# Designing a minibinder for an MJ0042 family finger-like domain-containing protein

Our target is an MJ0042 family finger-like domain-containing protein from Geodermatophilaceae.

Target sequence: MSDPTGEPDRRLDGNAAAGVLTEMMTLDPTTAMVTCAHCGNRSALGAHLVYADAPAMVVRCPGCMQVVMRCASDEGGRRLEMSGVLLLAAPPAG

Starting binder: NHHHHAQQQELQQRLQDARNLRRAKRDLREIMREMGYSEAEVREEVRMARASALLALPMFGGGGGLKPSVDDLMAQLLRNTTRFLRRQLAAQQ

Co-folded model of the target and the binder:
Amino acid sequence: MSDPTGEPDRRLDGNAAAGVLTEMMTLDPTTAMVTCAHCGNRSALGAHLVYADAPAMVVRCPGCMQVVMRCASDEGGRRLEMSGVLLLAAPPAG
Amino acid sequence: NHHHHAQQQELQQRLQDARNLRRAKRDLREIMREMGYSEAEVREEVRMARASALLALPMFGGGGGLKPSVDDLMAQLLRNTTRFLRRQLAAQQ
Repeated sequence: MSDPTGEPDRRLDGNAAAGVLTEMMTLDPTTAMVTCAHCGNRSALGAHLVYADAPAMVVRCPGCMQVVMRCASDEGGRRLEMSGVLLLAAPPAG
Repeated sequence: NHHHHAQQQELQQRLQDARNLRRAKRDLREIMREMGYSEAEVREEVRMARASALLALPMFGGGGGLKPSVDDLMAQLLRNTTRFLRRQLAAQQ
């Protein structure tokens, strides 16, 4: 993996982001539609902005840039929060 | 012994998740009723939260240390909706 001090490497590219999201999701990482609790934007999870800044991963709404999900460490291990999600839905069939 | 301890800890966690979910449902119903939503609309919101939780479970269960239950995920989602609705109501006042 690229060194974490480089500016382009701090911002996850699509391949690195897809790898992390795929492990946390089914093998179809762009299928879930997320409704943002802050602005109501409804867009695919794959369209969200992902920042990996170890030890945390932060997912931001593409409409308002506020955090919808956070994977953060605590004393008991990693914790996953969906504090900015109103709804997750499968995309329409087809 | 160790098996009984682990089973008891899991049961206690599930019982706590269920209590948290009941509280989240109660709080949601309270704000939705205050805003004029029908009982049918409250039931639909809860149904959608369950569907969302089921969809999210495999997304969040693959990492080390994460042990969400459906009840836990539902409680999170319902609390988010309650917070959202409370903000909307406050903005109208």

Every structure and effect here comes from comparing computed predictions, and none is measured.

## 1. Position 81

We begin with valine in place of Thr81, which grazes the target's Leu86 from the binder's third helix. The predicted result is an equivalent binder. Valine sits more snugly against Leu86, apparently to little benefit, so the starting design remains the parent, our best so far.

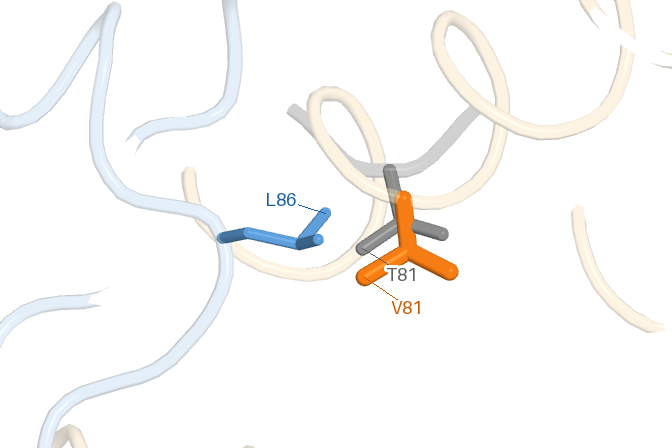
Valine in place of Thr81 beside target Leu86, with the old side chain gray, the new one orange and the target blue. In every panel, a dashed line is a polar contact in that particular model; some don't hold up in repeat predictions, and the text doesn't count them.

## 2. Positions 45 and 62

Next come arginine in place of Glu45, in the second helix, and alanine in place of Gly62, in the following loop. Neither original residue steadily touches the target. The pair strengthens predicted binding and gives us a new parent. Arg45 brushes target Leu87, Ala62 makes no lasting contact, and the binder's Ala56 now meets target Met82. We cannot credit either substitution alone.

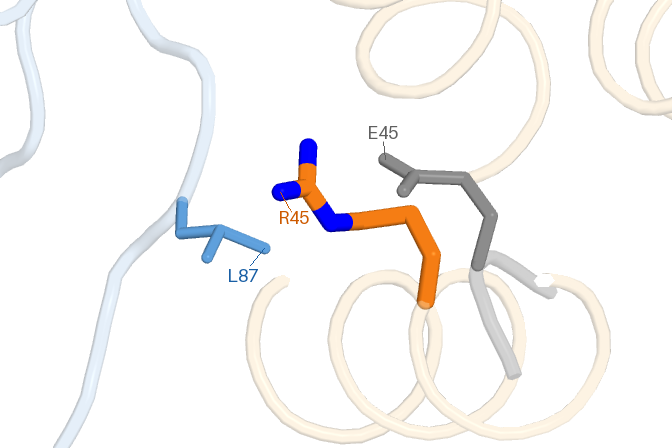
Arginine in place of Glu45, with target Leu87.

## 3. Position 87

Now consider phenylalanine in place of Arg87, a third-helix residue that hydrogen-bonds to the backbone of target Ala37. Predicted affinity drops sharply, and the binder has no reliable placement. A phenyl ring cannot donate that bond, which may contribute. We keep the parent.

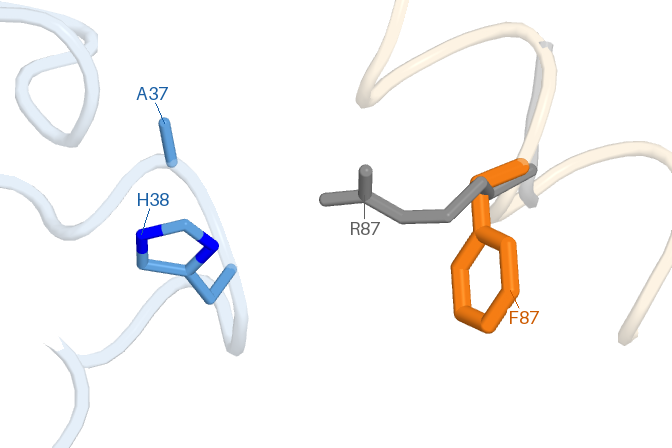
Phenylalanine in place of Arg87, overlaid on the parent's pose near target Ala37 and His38.

## 4. Positions 48 and 80

This step puts tryptophan in place of Met48 and histidine in place of Asn80. Met48, in the second helix, rests on target Leu87. Asn80, in the third, touches target Ser83 and hydrogen-bonds to the backbone of Met82 and Val85. Together the substitutions badly hurt modelled binding, leaving the complex uncertain, and we discard them. Histidine may be unable to match the amide's bonding geometry, though this step cannot separate the two changes.

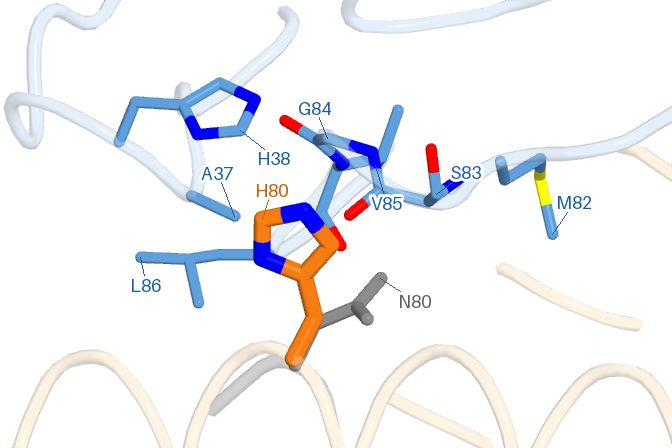
Histidine in place of Asn80, overlaid on the parent's pose with target Ala37, His38 and Met82 through Leu86.

## 5. Positions 56 and 77

Here we have serine in place of Ala56 and valine in place of Leu77. From the second and third helices, both original residues contact target Met82, and Leu77 also reaches Val85. The combination is likely very detrimental to binding, and no dependable arrangement emerges. Added polarity or shorter reach could each spoil this greasy patch. The parent stands.

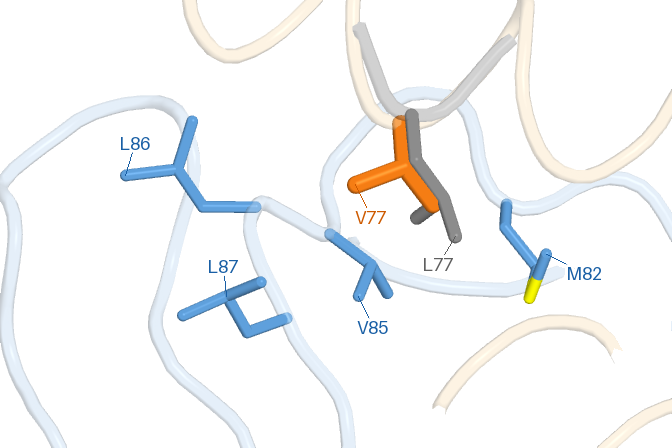
Valine in place of Leu77, overlaid on the parent's pose with target Met82, Val85, Leu86 and Leu87.

## 6. Position 48

We return to tryptophan in place of Met48, the neighbor of target Leu87, this time alone. The model makes it about as good a binder as the parent, which we retain. Tryptophan preserves the contact, and the binder's Leu66 gains a backbone hydrogen bond with target Gly76. That tolerance points to histidine as the likely trouble in step 4.

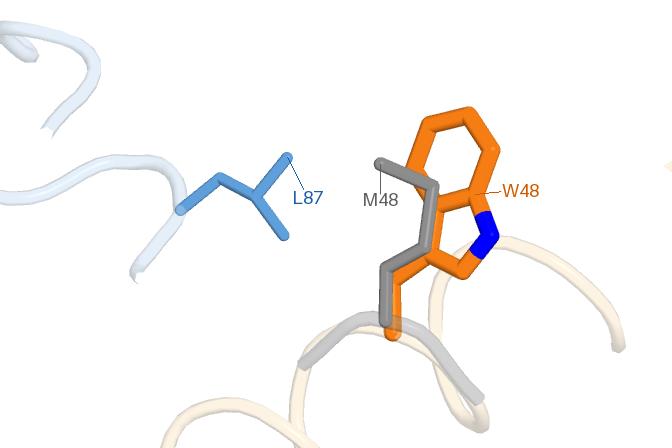
Tryptophan in place of Met48, with target Leu87.

## 7. Position 87

What about tyrosine in place of Arg87, which bonds to the target's Ala37 backbone? It greatly weakens predicted binding, with no trustworthy placement, so arginine stays. Tyrosine can donate a hydrogen bond yet fares like phenylalanine, suggesting that this site favors arginine's flexibility or charge over a rigid ring.

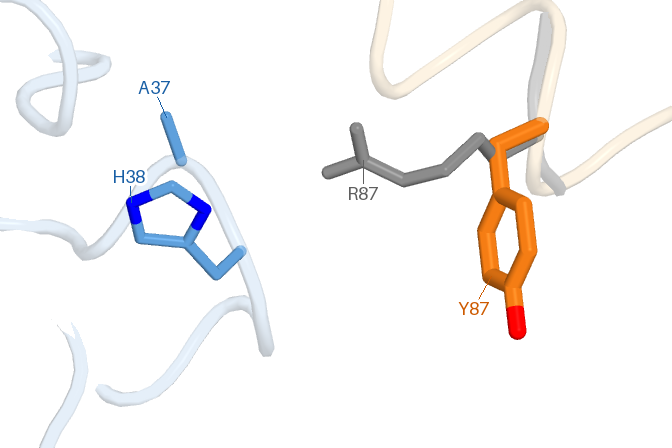
Tyrosine in place of Arg87, overlaid on the parent's pose near target Ala37 and His38.

## 8. Position 21

We move to the first helix, with alanine in place of Leu21, which has no sustained contact with the target. Computed affinity improves, and this becomes the parent. Alanine makes no steady contact either, so the interface offers no explanation.

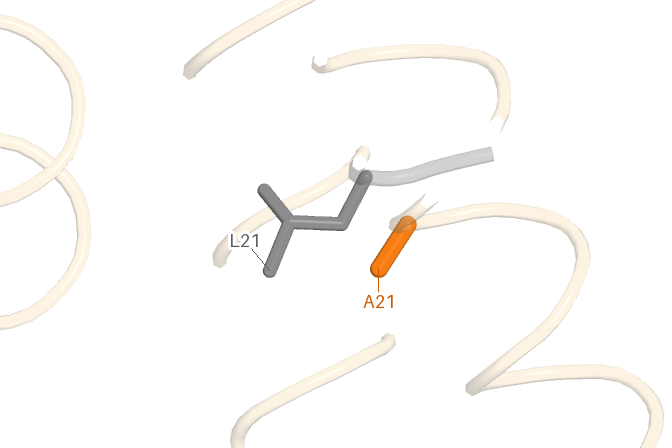
Alanine in place of Leu21, with no target residue near enough to draw.

## 9. Position 60

Now take asparagine in place of Phe60, a second-helix residue lying against the target's strand residues Cys71, Arg78 and Leu80. This severely hurts predicted binding, and the model cannot position the binder with confidence. A small polar amide probably cannot replace the ring's broad nonpolar surface. We keep phenylalanine.

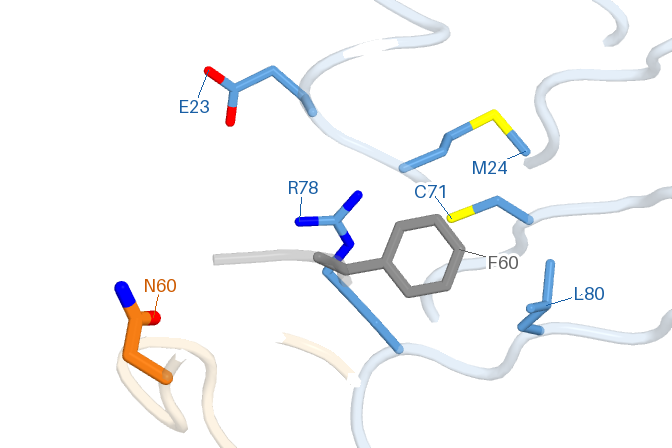
Asparagine in place of Phe60, overlaid on the parent's pose with target Glu23, Met24, Cys71, Arg78 and Leu80.

## 10. Positions 55 and 87

This step pairs valine in place of Leu55 with leucine in place of Arg87. Leu55, in the second helix, touches target Leu27, Leu88, Ala89 and Ala90; Arg87 now only skims target Ala37 and His38. The pair is likely detrimental to binding, and we leave it behind.

The shorter Val55 loses Leu27, and the binder's Leu87 has no steady partner. Elsewhere, binder Met59 gains target Leu88, while Phe60 loses target Arg78. Either substitution could be responsible.

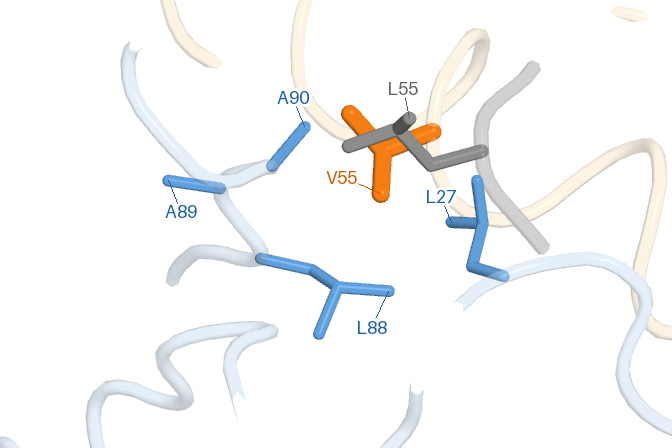
Valine in place of Leu55, with target Leu27, Leu88, Ala89 and Ala90.

## 11. Position 55

Next is phenylalanine in place of Leu55, amid target Leu27, Leu88, Ala89 and Ala90. The prediction is a poorer binder than the parent, which stays. Yet the ring keeps those neighbors and adds target Met25 and Ala32, while binder Arg45 settles against target Leu87. Touching more need not mean fitting better, and leucine's shape may simply suit this hollow.

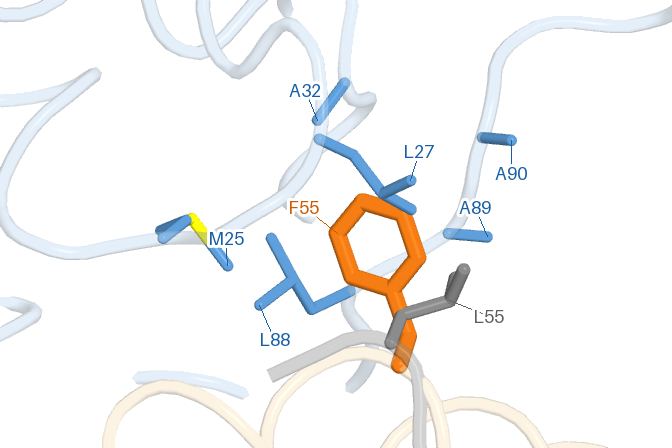
Phenylalanine in place of Leu55, with target Met25, Leu27, Ala32, Leu88, Ala89 and Ala90.

## 12. Positions 52 and 84

Consider glutamine in place of Ser52 and tyrosine in place of Phe84. Ser52, in the second helix, nestles against target Leu87 and Leu88, hydrogen-bonding to the latter's backbone. Phe84, in the third, leans on target Leu86. The pair markedly weakens computed binding and leaves the docking unresolved, so we drop it. Glutamine may be too long, or tyrosine's hydroxyl unwelcome; we cannot tell which.

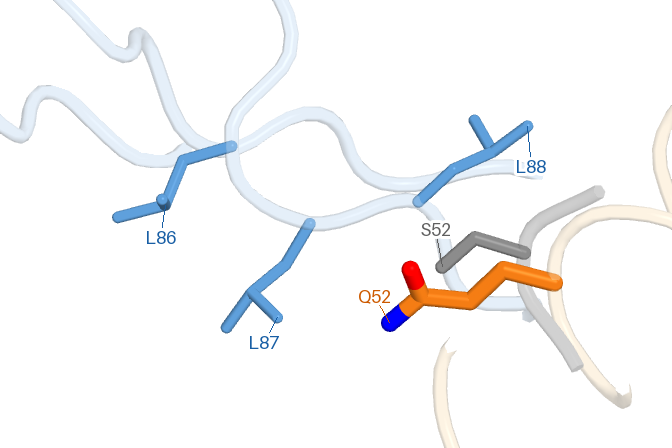
Glutamine in place of Ser52, with target Leu86, Leu87 and Leu88.

## 13. Position 77

Here is tyrosine in place of Leu77, which lies against target Met82 and Val85. Expected affinity falls steeply, with no convincing complex, and leucine stays. Tyrosine may crowd the site. Step 5 is also consistent with a need for leucine's size, although valine had a companion substitution there.

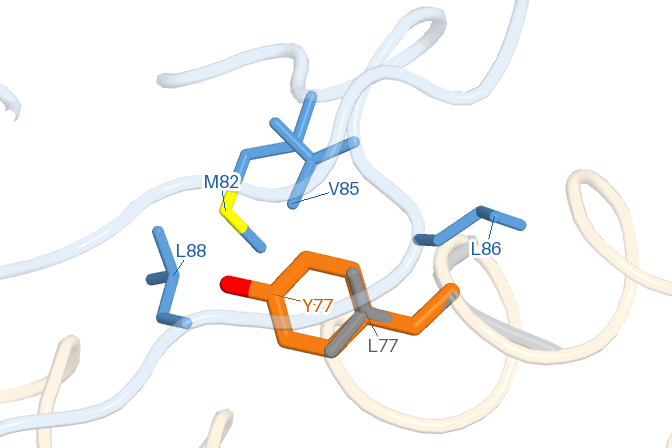
Tyrosine in place of Leu77, overlaid on the parent's pose with target Met82, Val85, Leu86 and Leu88.

## 14. Position 68

In the loop before the third helix, we put asparagine in place of Pro68, which has no regular target contact. This helps predicted binding greatly, and we adopt it as the parent.

Asn68 touches target Leu80 and hydrogen-bonds to its backbone. The binder also shifts: Pro58 meets target Leu27, Met59 meets Pro29 and Ala32, and Phe60 leaves Arg78. Proline has no hydrogen-bond donor and constrains the chain, so asparagine plausibly lets the loop engage the target strand more closely.

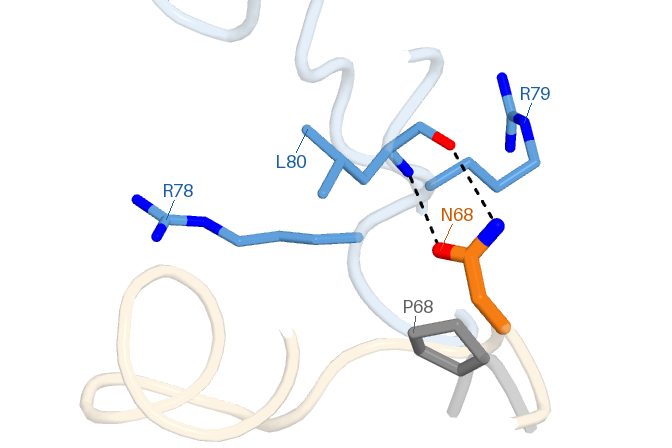
Asparagine in place of Pro68, with target Arg78, Arg79 and Leu80.

## 15. Position 81

Now we try tyrosine in place of Thr81, still just brushing target Leu86. This is likely neutral for binding, and the parent holds. Tyrosine makes fuller contact with Leu86, while binder Pro58 and Met59 lose target Leu27 and Pro29, respectively. As with valine, more contact here seems to buy little.

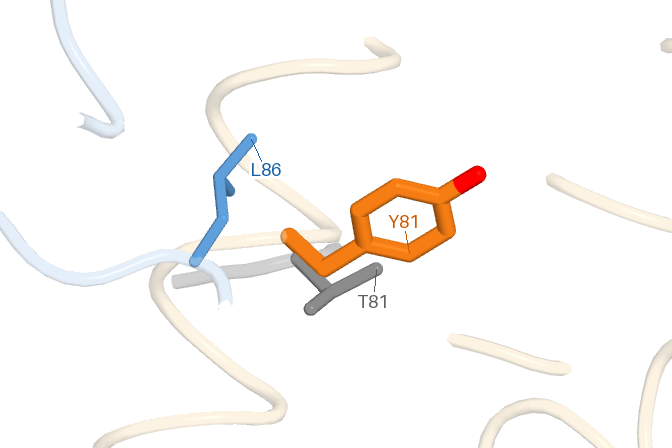
Tyrosine in place of Thr81, with target Leu86.

## 16. Position 67

Take glutamate in place of Lys67. This loop lysine forms a salt bridge with target Asp74, lies along Gly76 through Arg79, and bonds backbone to backbone with Arg78, although it sits near Arg79's like charge. The reversal yields a roughly equivalent binder in the model, so lysine stays.

Glutamate keeps the Arg78 bond and adds one to Gly77's backbone, but faces Asp74's negative charge. Binder Pro58 loses target Leu27, and Phe60 loses target Met57. Either charge has an unfavorable neighbor, and the backbone pairing may matter more.

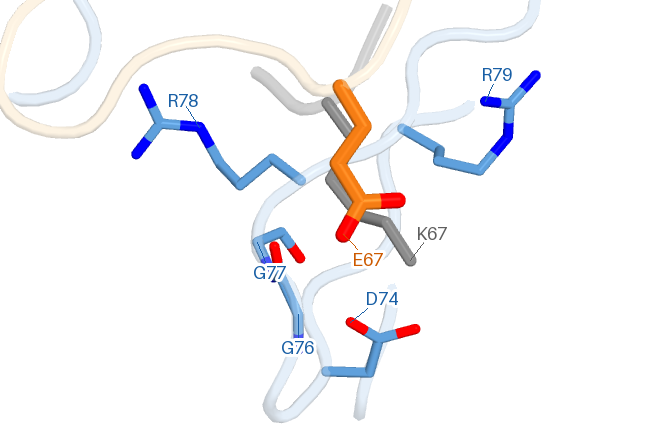
Glutamate in place of Lys67, with target Asp74 and Gly76 through Arg79.

## What the predictions favor

Our best design comes from step 14. It carries Ala21, Arg45, Ala62 and Asn68, has a confidently modelled interface, and is predicted to bind far better than the start.

Final binder: NHHHHAQQQELQQRLQDARNARRAKRDLREIMREMGYSEAEVRERVRMARASALLALPMFGAGGGLKNSVDDLMAQLLRNTTRFLRRQLAAQQ

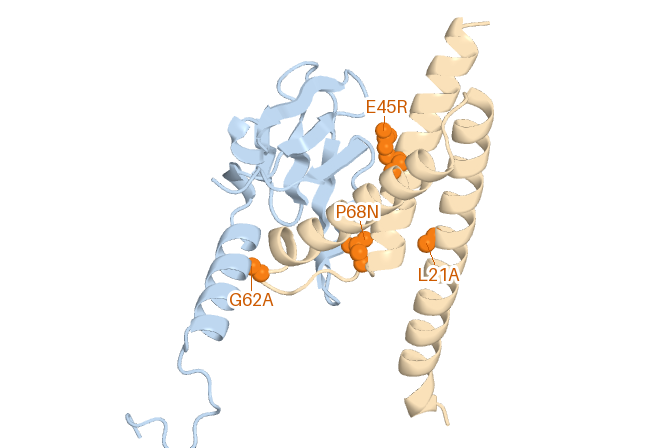
The final complex, with the target pale blue, the binder pale orange and the changed side chains as orange spheres.

The predictions favor well-fitted hydrophobic side chains on the binder: leucine at 55 against target Leu88 and Ala89, phenylalanine at 60 against Met57, Met69 and Leu80, and leucine at 77 against Met82 and Val85.

They also favor compact polar groups that reach the target's backbone, above all Asn68 at target Leu80. The binder's Asn80 bonds to Met82 and Val85, and its Ser52 to Leu88, though neither was changed alone.

Binder positions 48 and 81 tolerate larger side chains, and 67 either charge, without predicted gain. The models argue against proline at 68, a small polar residue at 60, probably histidine at 80, and aromatic rings at 55, 77 and 87.